A nanobody against an SCP2 sterol-binding domain protein from Deinococcus

The starting design was a nanobody of 118 residues, modelled against a helical patch and adjoining loop of an SCP2 sterol-binding domain-containing protein from Deinococcus. Structures and outcomes alike were computed, and none was confirmed by experiment.

Target sequence: MSPYRDAAHLQAILERVFRRGYAGDEAGLILRQRLAVAFVISDPDLHARVDGRDGQTVQVTFGPEAASLPADLTFRMAGDAAHPFWLGELNPMTAMTQGRLRIGGSLIRAIALSPTLPHLQRAYREEYAASPGRETVR

Starting nanobody: QVQLVEYGGGSVQAGGYLRLSCVASGSTSGILAYGWYRQAPGKERELVASILTNGITEYADSVKGRFTISRDNAKNTVYLQMNSLKPEDTAVYYCAAITGWGNAKEYWGQGTQVTVSS

Backbone model:
């Protein structure tokens, strides 16, 4: 059972999550560290990129545009790992050991950026609850 | 909750070597990664090397092949072996530890000076 109907469903949820998650003070950490972070999801296929490199504004892009730009950190996972990750139910260290999560770039920087996660995860839980996935029935 | 103390800094001629150590104390069971950073006068602090508790290491391009990070779990100590030192390596070197995922906290040592003369 897929937690997402398709890539568009996943994208819509993440657009709302990132809009909420990088509003106000929560954007500070990615901006201070001047990082670009990519999330590369498979099944469904989606590339998302959160860009704080200018130190002033966070820019969010999806799809081929996001895939064409460099990122300092990349989080790669399948949709069935992405869902528990964004719910806050997946331990990233365990997931990496199990091959469910791959982190490209500096792992110590990924861990250092992780204090932004709880706020994003709260937004995800609310946004997913408002637009849940459905089991495909024929 | 975690205290870090660096040892091993000093002055050395170009081409020489130094070994830095960082002793961690306190609530160390939650540490996920250690890092060595450096800051030269007028420069931003930069990551030099890091080591995760699962053994993965990372290095800045400027030190690859010359510096090695390692860990002794029994002594709660992280090392930075610095070989083939250059004047450009002159900086204050800081040890950092990062605990917890999602609620990560960074702990920093007071730093140790490394000076490489030509």
């Amino acid at each position: 059972m897929s937690p997402y109907r398709d890539a568009a469903h996943l994208q819509a949820i993440l657009e709302r999550v990132f809009r909420r998650g990088y509003a106000g003070d929560e954007a500070g950490l990615i901006l201070r560290q001047r990082l670009a972070v990519a999330f590369v999801i498979s099944d469904p296929d989606l590339h998302a990129r959160v860009d704080g490199r200018d130190g002033q504004t966070v820019q969010v892009t999806f799809g081929p545009e996001a895939a064409s730009l460099p990122a300092d950190l990349t989080f790669r996972m399948a949709g069935d790992a992405a869902h528990p990750f964004w719910l806050g139910e997946l331990n990233p260290m365990t997931a990496m050991t199990q091959g469910r999560l791959r982190i490209g770039g500096s792992l110590i920087r990924a861990i250092a950026l992780s204090p932004t996660l709880p706020h994003l995860q709260r937004a995800y839980r609310e946004e997913y609850a408002a637009s849940p996935g459905r089991e495909t029935v024929r | 909750q975690v205290q870090l103390v660096e040892y091993g800094g000093g002055s050395v001629q170009a081409g020489g070597y130094l070994r830095l150590s960082c002793v961690a104390s306190g609530s160390t069971s939650g540490i996920l990664a250690y890092g060595w950073y450096r800051q030269a006068p007028g420069k931003e602090r930069e990551l030099v090397a890091s080591i995760l508790t699962n053994g993965i290491t990372e290095y800045a391009d400027s030190v690859k092949g010359r510096f090695t990070i390692s860990r002794d779990n029994a002594k709660n100590t992280v090392y930075l072996q610095m070989n083939s030192l250059k004047p450009e390596d002159t900086a204050v070197y800081y040890c950092a530890a990062i605990t917890g995922w999602g609620n990560a906290k960074e702990y920093w040592g007071q730093g140790t000076q490394v000076t490489v003369s030509s």

Numbering runs sequentially along each chain and follows no antibody scheme. The binder's Ala33, Leu47, Ser50 and Ile98 gathered around the target's Ile108, while CDR2 covered the target's Leu107. In CDR3, Trp101 lay across a mostly nonpolar surface that included the target's Ile111. Each mutant carried one replacement in the binder and was compared with the template, meaning the best design up to that point.

The first mutant tried alanine 33 to threonine, and predicted binding dropped sharply. Ala33, in CDR1, had rested against the target's Ile108, and with threonine the binder could not be placed reliably. A branched, partly polar side chain may have been too much for a space that suited a methyl group.

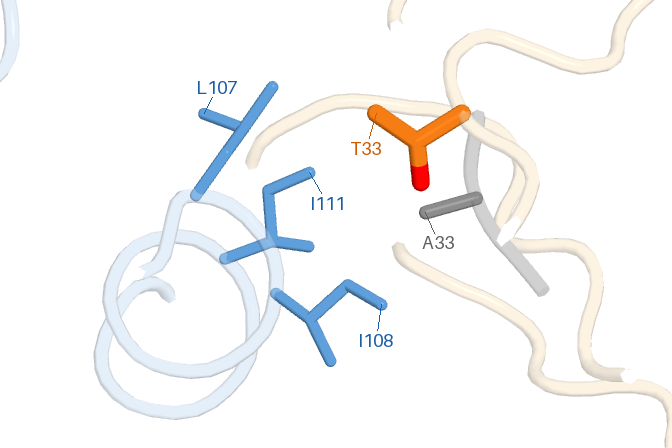
Alanine 33 to threonine near the target's Leu107, Ile108 and Ile111, with the old side chain gray, the new one orange and target residues blue. Throughout, dashed lines are the polar contacts of just the one model drawn; the text follows the consensus of the predictions, so the two can differ.

The modelled interface after glutamate 58 to serine was plausibly less stable. In CDR2, Glu58 had touched the target's Ser106 and Leu107 and hydrogen-bonded to the Leu107 backbone. The mutant's position was uncertain, but serine, short and uncharged, probably could not reproduce that bond.

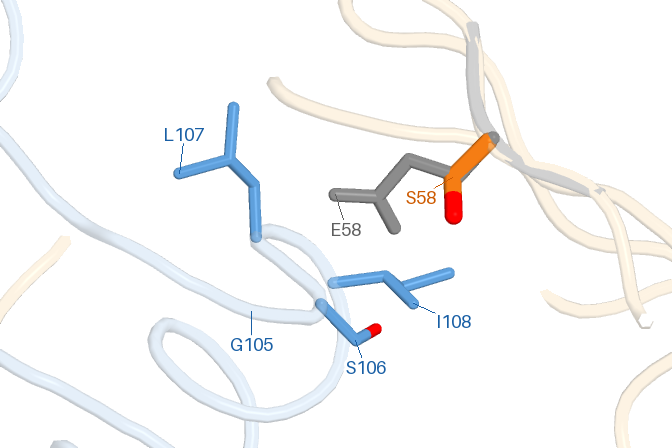
Glutamate 58 to serine, laid onto the earlier pose, with the target's Gly105 through Ile108.

The glycine 35 to aspartate mutant, set against the template, was a stronger predicted binder. Gly35, in CDR1, had only grazed the target's Ile108, whereas aspartate lay against it and hydrogen-bonded to the target's Ser106. The binder's Tyr37 also bonded to Ser106, and its Ser50 to the target's Leu107 backbone. Leu47 moved from Ile108 to the target's Gly105, while Ala33 lost Ile108 and Leu32 lost the target's Met93. A carboxylate is a good partner for a serine hydroxyl, and the new polar network apparently outweighed the lost packing. This mutant became the template.

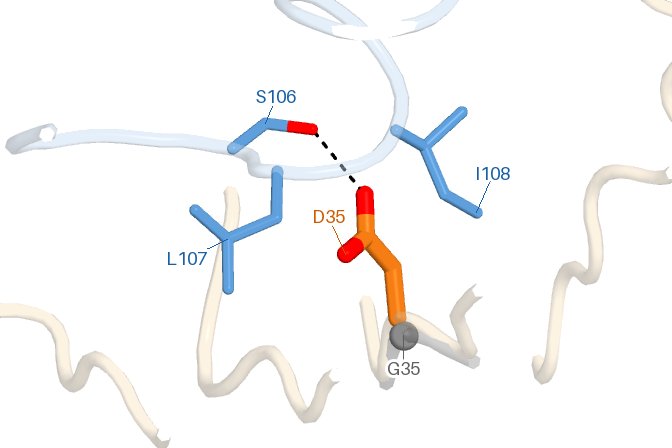
Glycine 35 to aspartate, with the old binder laid onto the new pose, beside the target's Ser106, Leu107 and Ile108.

The binder bearing glutamate 58 to glutamine underperformed the template in the prediction. In the new template, Glu58 formed a salt bridge with Arg102 on a target strand. Glutamine kept a contact with the target's Leu107 and hydrogen-bonded to its Ile103 backbone, but lost the bridge. Since the two side chains are nearly the same size, charge was the likely difference.

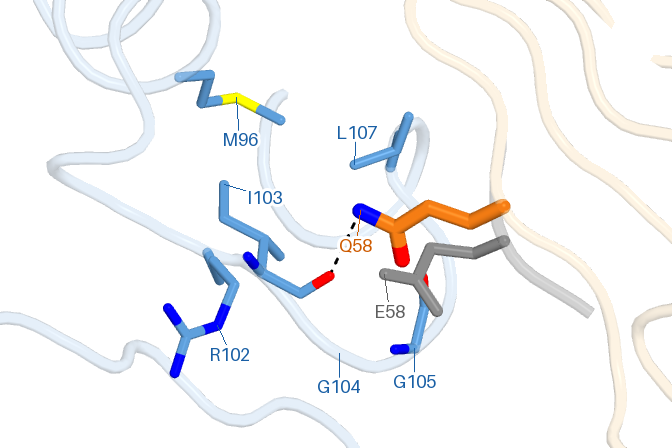
Glutamate 58 to glutamine near the target's Arg102, Ile103 and Leu107.

With isoleucine 98 to leucine, computed binding fell. From CDR3, Ile98 had met the target's Ile108, Ile111 and Ala112, but leucine missed Ala112. The binder's Ala33 regained Ile108, while its Glu106 lost a salt bridge with the target's Arg109. Leucine is about as large and oily as isoleucine, which suggested that the position of the branch mattered against this helix.

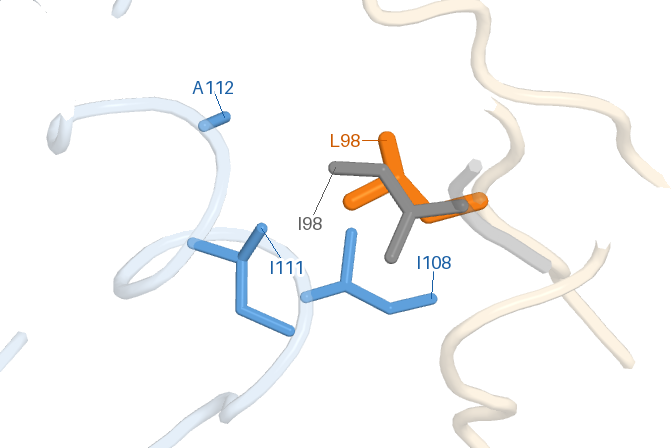
Isoleucine 98 to leucine with the target's Ile108, Ile111 and Ala112.

The interface after isoleucine 51 to threonine was predicted to be more stable. Both the old and the new residue at this CDR2 position merely brushed the target's Leu107, so the contacts did not explain the gain. The replacement joined Asp35 in the template.

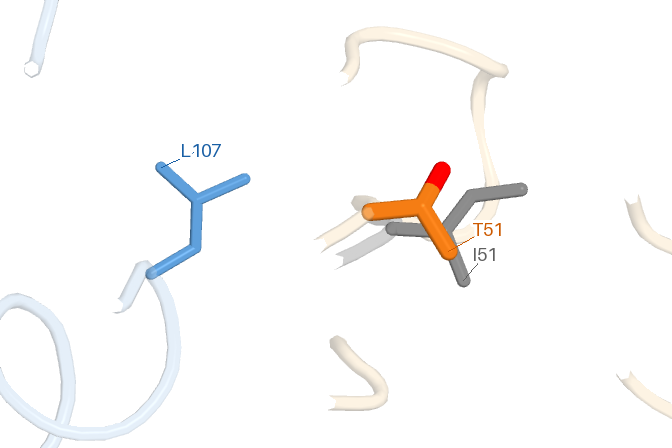
Isoleucine 51 to threonine near the target's Leu107.

The asparagine 103 to aspartate mutant was a roughly equivalent binder in the model. Neither residue at this CDR3 position made lasting contact with the target, so the added charge had no evident partner. The binder's Trp101 lost touch with the target's Met93 at no clear cost. The template kept asparagine.

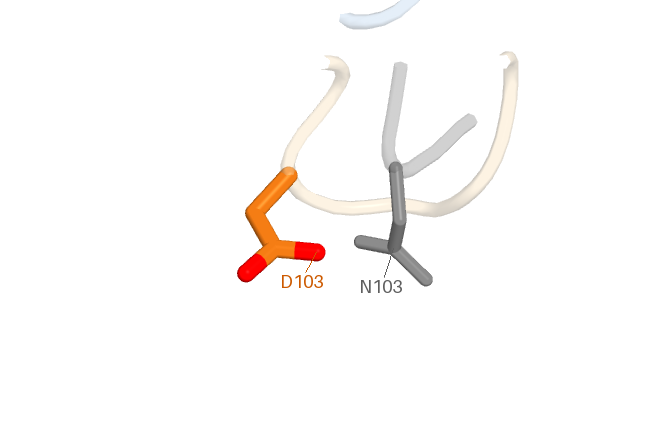
Asparagine 103 to aspartate, with no target residue close enough to be drawn.

Glutamate 58 to glutamine, now made alongside Thr51, was predicted to underperform the template. Glutamine again traded the salt bridge with the target's Arg102 for a hydrogen bond to its Ile103 backbone. Additional contacts, including a bond from the binder's Asn54 to the target's Thr97, did not make up the difference. The repeated result strengthened the case for a negative charge here.

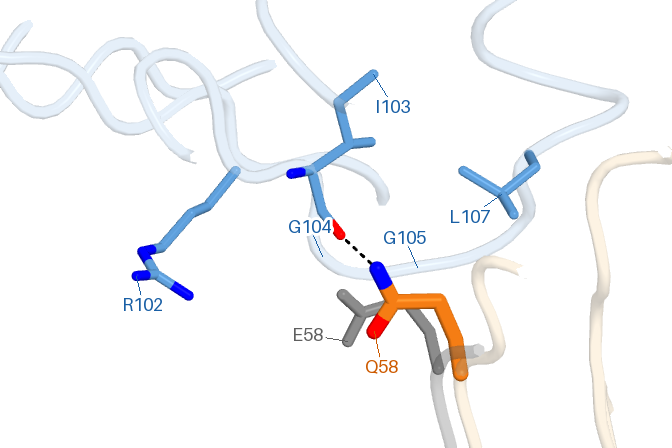
Glutamate 58 to glutamine in the Thr51 background, near the target's Arg102, Ile103 and Leu107.

When tyrosine 34 to arginine was tried, modelled binding fell steeply. Both residues at this CDR1 position had only marginal contact with the target's Ile108, leaving the loss unexplained at the interface. The aromatic ring may have supported the nanobody's own structure next to Asp35.

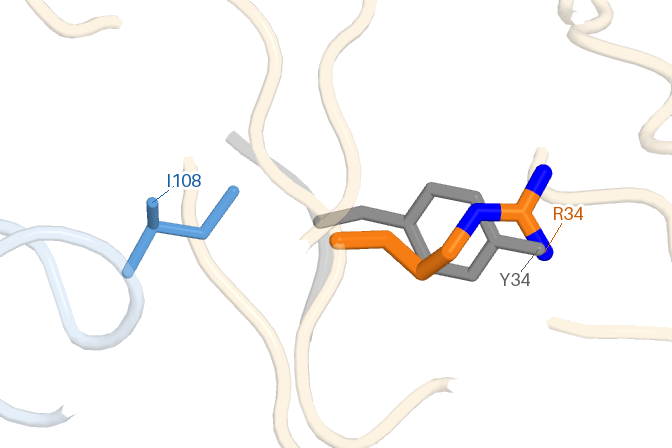
Tyrosine 34 to arginine near the target's Ile108.

The computed interface after serine 50 to valine was plausibly much less stable. Ser50, in CDR2, had sat against the target's Leu107 and hydrogen-bonded to its backbone. With valine, the model found no dependable placement. Either the added bulk or the missing hydroxyl could have been responsible.

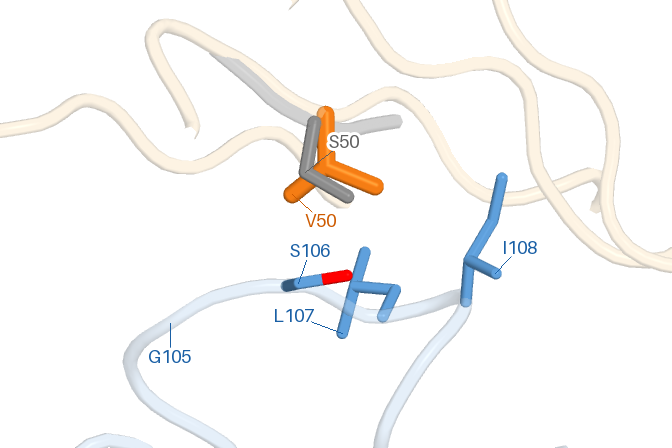
Serine 50 to valine, laid onto the earlier pose, with the target's Gly105 through Ile108.

The glutamate 58 to glycine mutant was a far weaker predicted binder than the template. The salt bridge with the target's Arg102 and the packing against its Ile103 both vanished, and glycine made no persistent contact. A backbone bond gained between the binder's Gly102 and the target's Ser114 did not compensate. Glutamine had at least reached the strand, which may explain its milder loss.

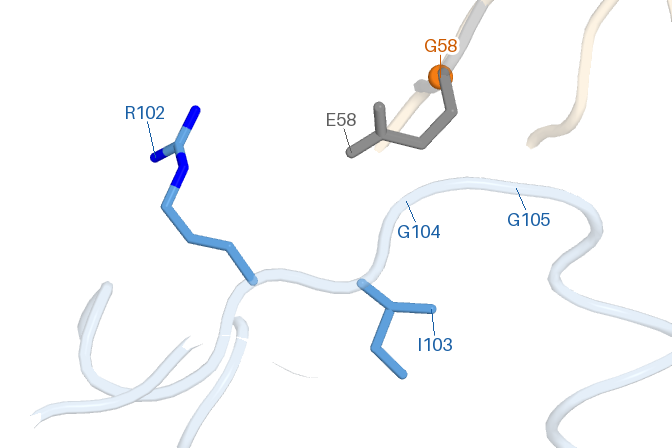
Glutamate 58 to glycine beside the target's Arg102 through Gly105.

The binder bearing serine 50 to alanine fell far short of the template in the model. Its placement was unreliable, as valine's had been. Alanine is smaller than serine, so bulk could not account for both results. The shared loss was the hydroxyl, which pointed to the hydrogen bond with the target's Leu107 backbone.

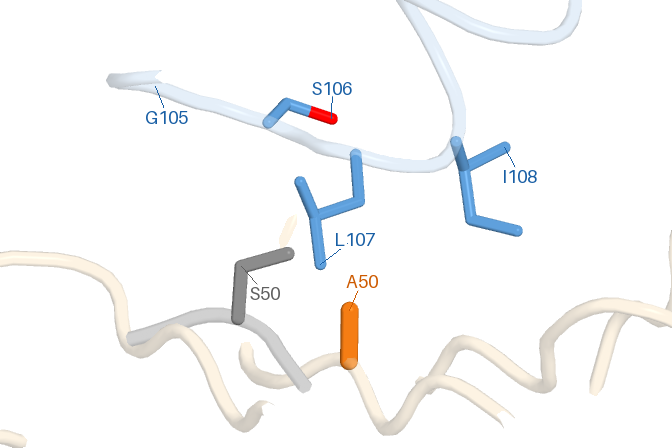
Serine 50 to alanine with the target's Gly105 through Ile108.

On trying glutamate 106 to alanine, the model showed a large drop in binding. The binder's Glu106, in CDR3, had lain along the target's Ile108 and formed a salt bridge with its Arg109. Alanine had neither the reach nor the charge, and the complex did not settle into a trustworthy arrangement.

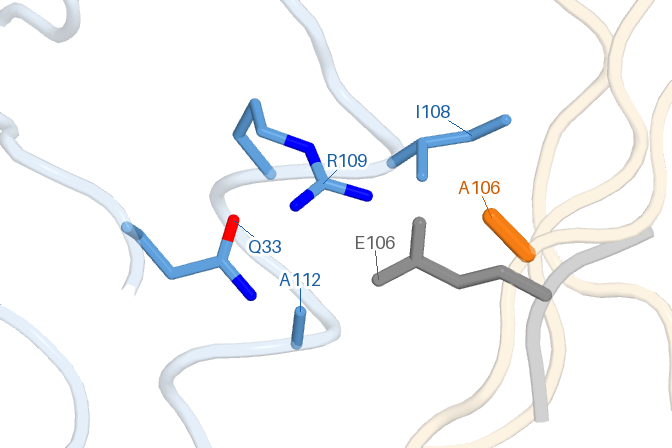
Glutamate 106 to alanine, laid onto the earlier pose, near the target's Ile108, Arg109 and Ala112.

The interface after aspartate 35 to glycine was predicted to be much less stable. The binder shifted, both position 35 and Tyr37 lost their hydrogen bonds to the target's Ser106, and Leu47 left the same loop. Contacts from the starting design returned, including the binder's Ala33 against the target's Ile108. Aspartate therefore appeared to set the seating of the whole nanobody.

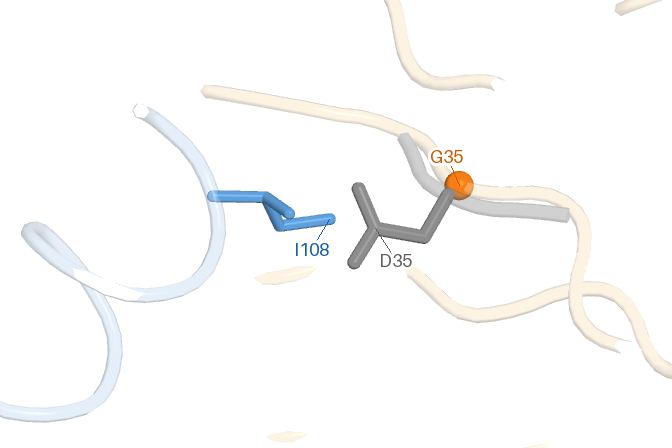
Aspartate 35 to glycine, with the old binder laid onto the new pose, near the target's Ile108.

The aspartate 35 to serine mutant, compared with the template, was a much weaker binder by prediction. Serine can form hydrogen bonds, yet it made none to the target's Ser106 and only skimmed its Ile108. The binder shifted again, and its Tyr37 and Leu47 let go of the target's loop. Polarity alone seemed insufficient without aspartate's reach or charge.

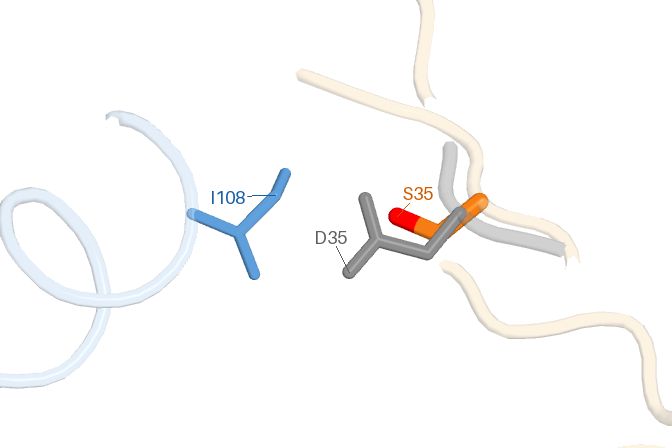
Aspartate 35 to serine, with the old binder laid onto the new pose, near the target's Ile108.

The binder bearing glutamate 106 to arginine underperformed the template by a wide computed margin. No reliable placement emerged, but a positive charge would be expected to repel the target's Arg109. Since short alanine and long arginine both fared badly, the missing carboxylate was the simplest common explanation.

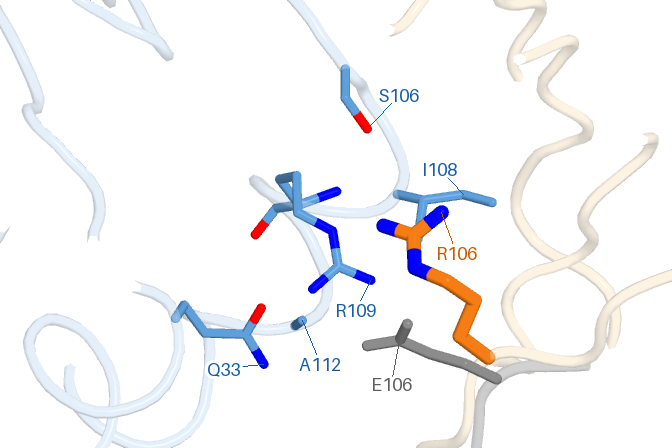
Glutamate 106 to arginine, laid onto the earlier pose, near the target's Ile108, Arg109 and Ala112.

With leucine 32 to glutamine, predicted binding rose. Leu32, in CDR1, had leaned on the target's Ile111, which glutamine scarcely reached. A polar residue may have suited the edge of the interface, though the contacts themselves offered no reason for the gain. This mutant became the template.

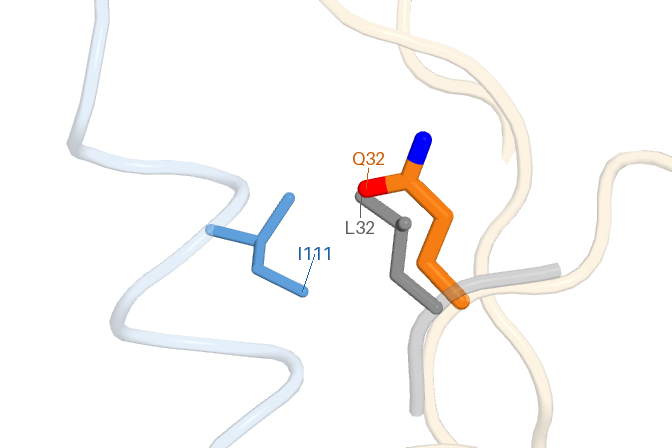
Leucine 32 to glutamine near the target's Ile111.

The best design overall thus combined glycine 35 to aspartate, isoleucine 51 to threonine and leucine 32 to glutamine. It was predicted to bind far better than the start, with a confidently modelled interface.

Final nanobody: QVQLVEYGGGSVQAGGYLRLSCVASGSTSGIQAYDWYRQAPGKERELVASTLTNGITEYADSVKGRFTISRDNAKNTVYLQMNSLKPEDTAVYYCAAITGWGNAKEYWGQGTQVTVSS

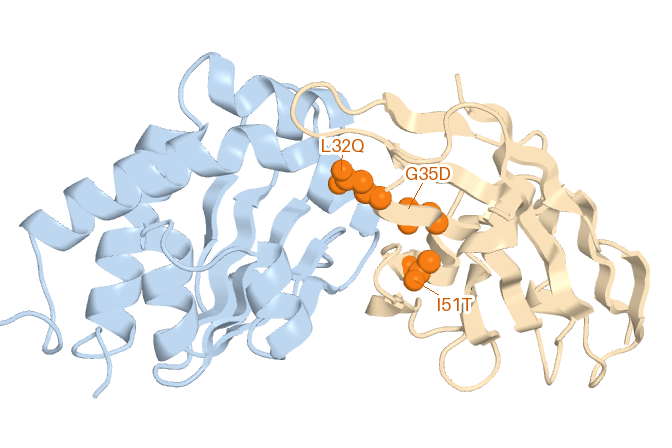
The whole final complex, with the target pale blue, the binder pale orange and the side chains that differ from the start as orange spheres.

Taken together, the predictions favored a binder that covered the target's nonpolar patch and matched the polar groups around it. Aspartate at binder position 35, accompanied by Tyr37, engaged the target's Ser106, and serine at 50 supplied a hydroxyl to the target's Leu107 backbone. Glutamates at binder positions 58 and 106 paired with the target's Arg102 and Arg109, respectively. Isoleucine at 98 fitted the target's Ile108, Ile111 and Ala112 better than leucine did. The binder's Leu52 and Trp101 covered the target's Met93 and nearby nonpolar residues, although neither was varied.

Threonine at binder position 51 and glutamine at 32 were also favored, for reasons the contacts did not reveal, while position 103 tolerated aspartate. The predictions argued against removing the acid at 35, 58 or 106, losing the hydroxyl at 50, enlarging Ala33 to threonine, or replacing Tyr34 with arginine.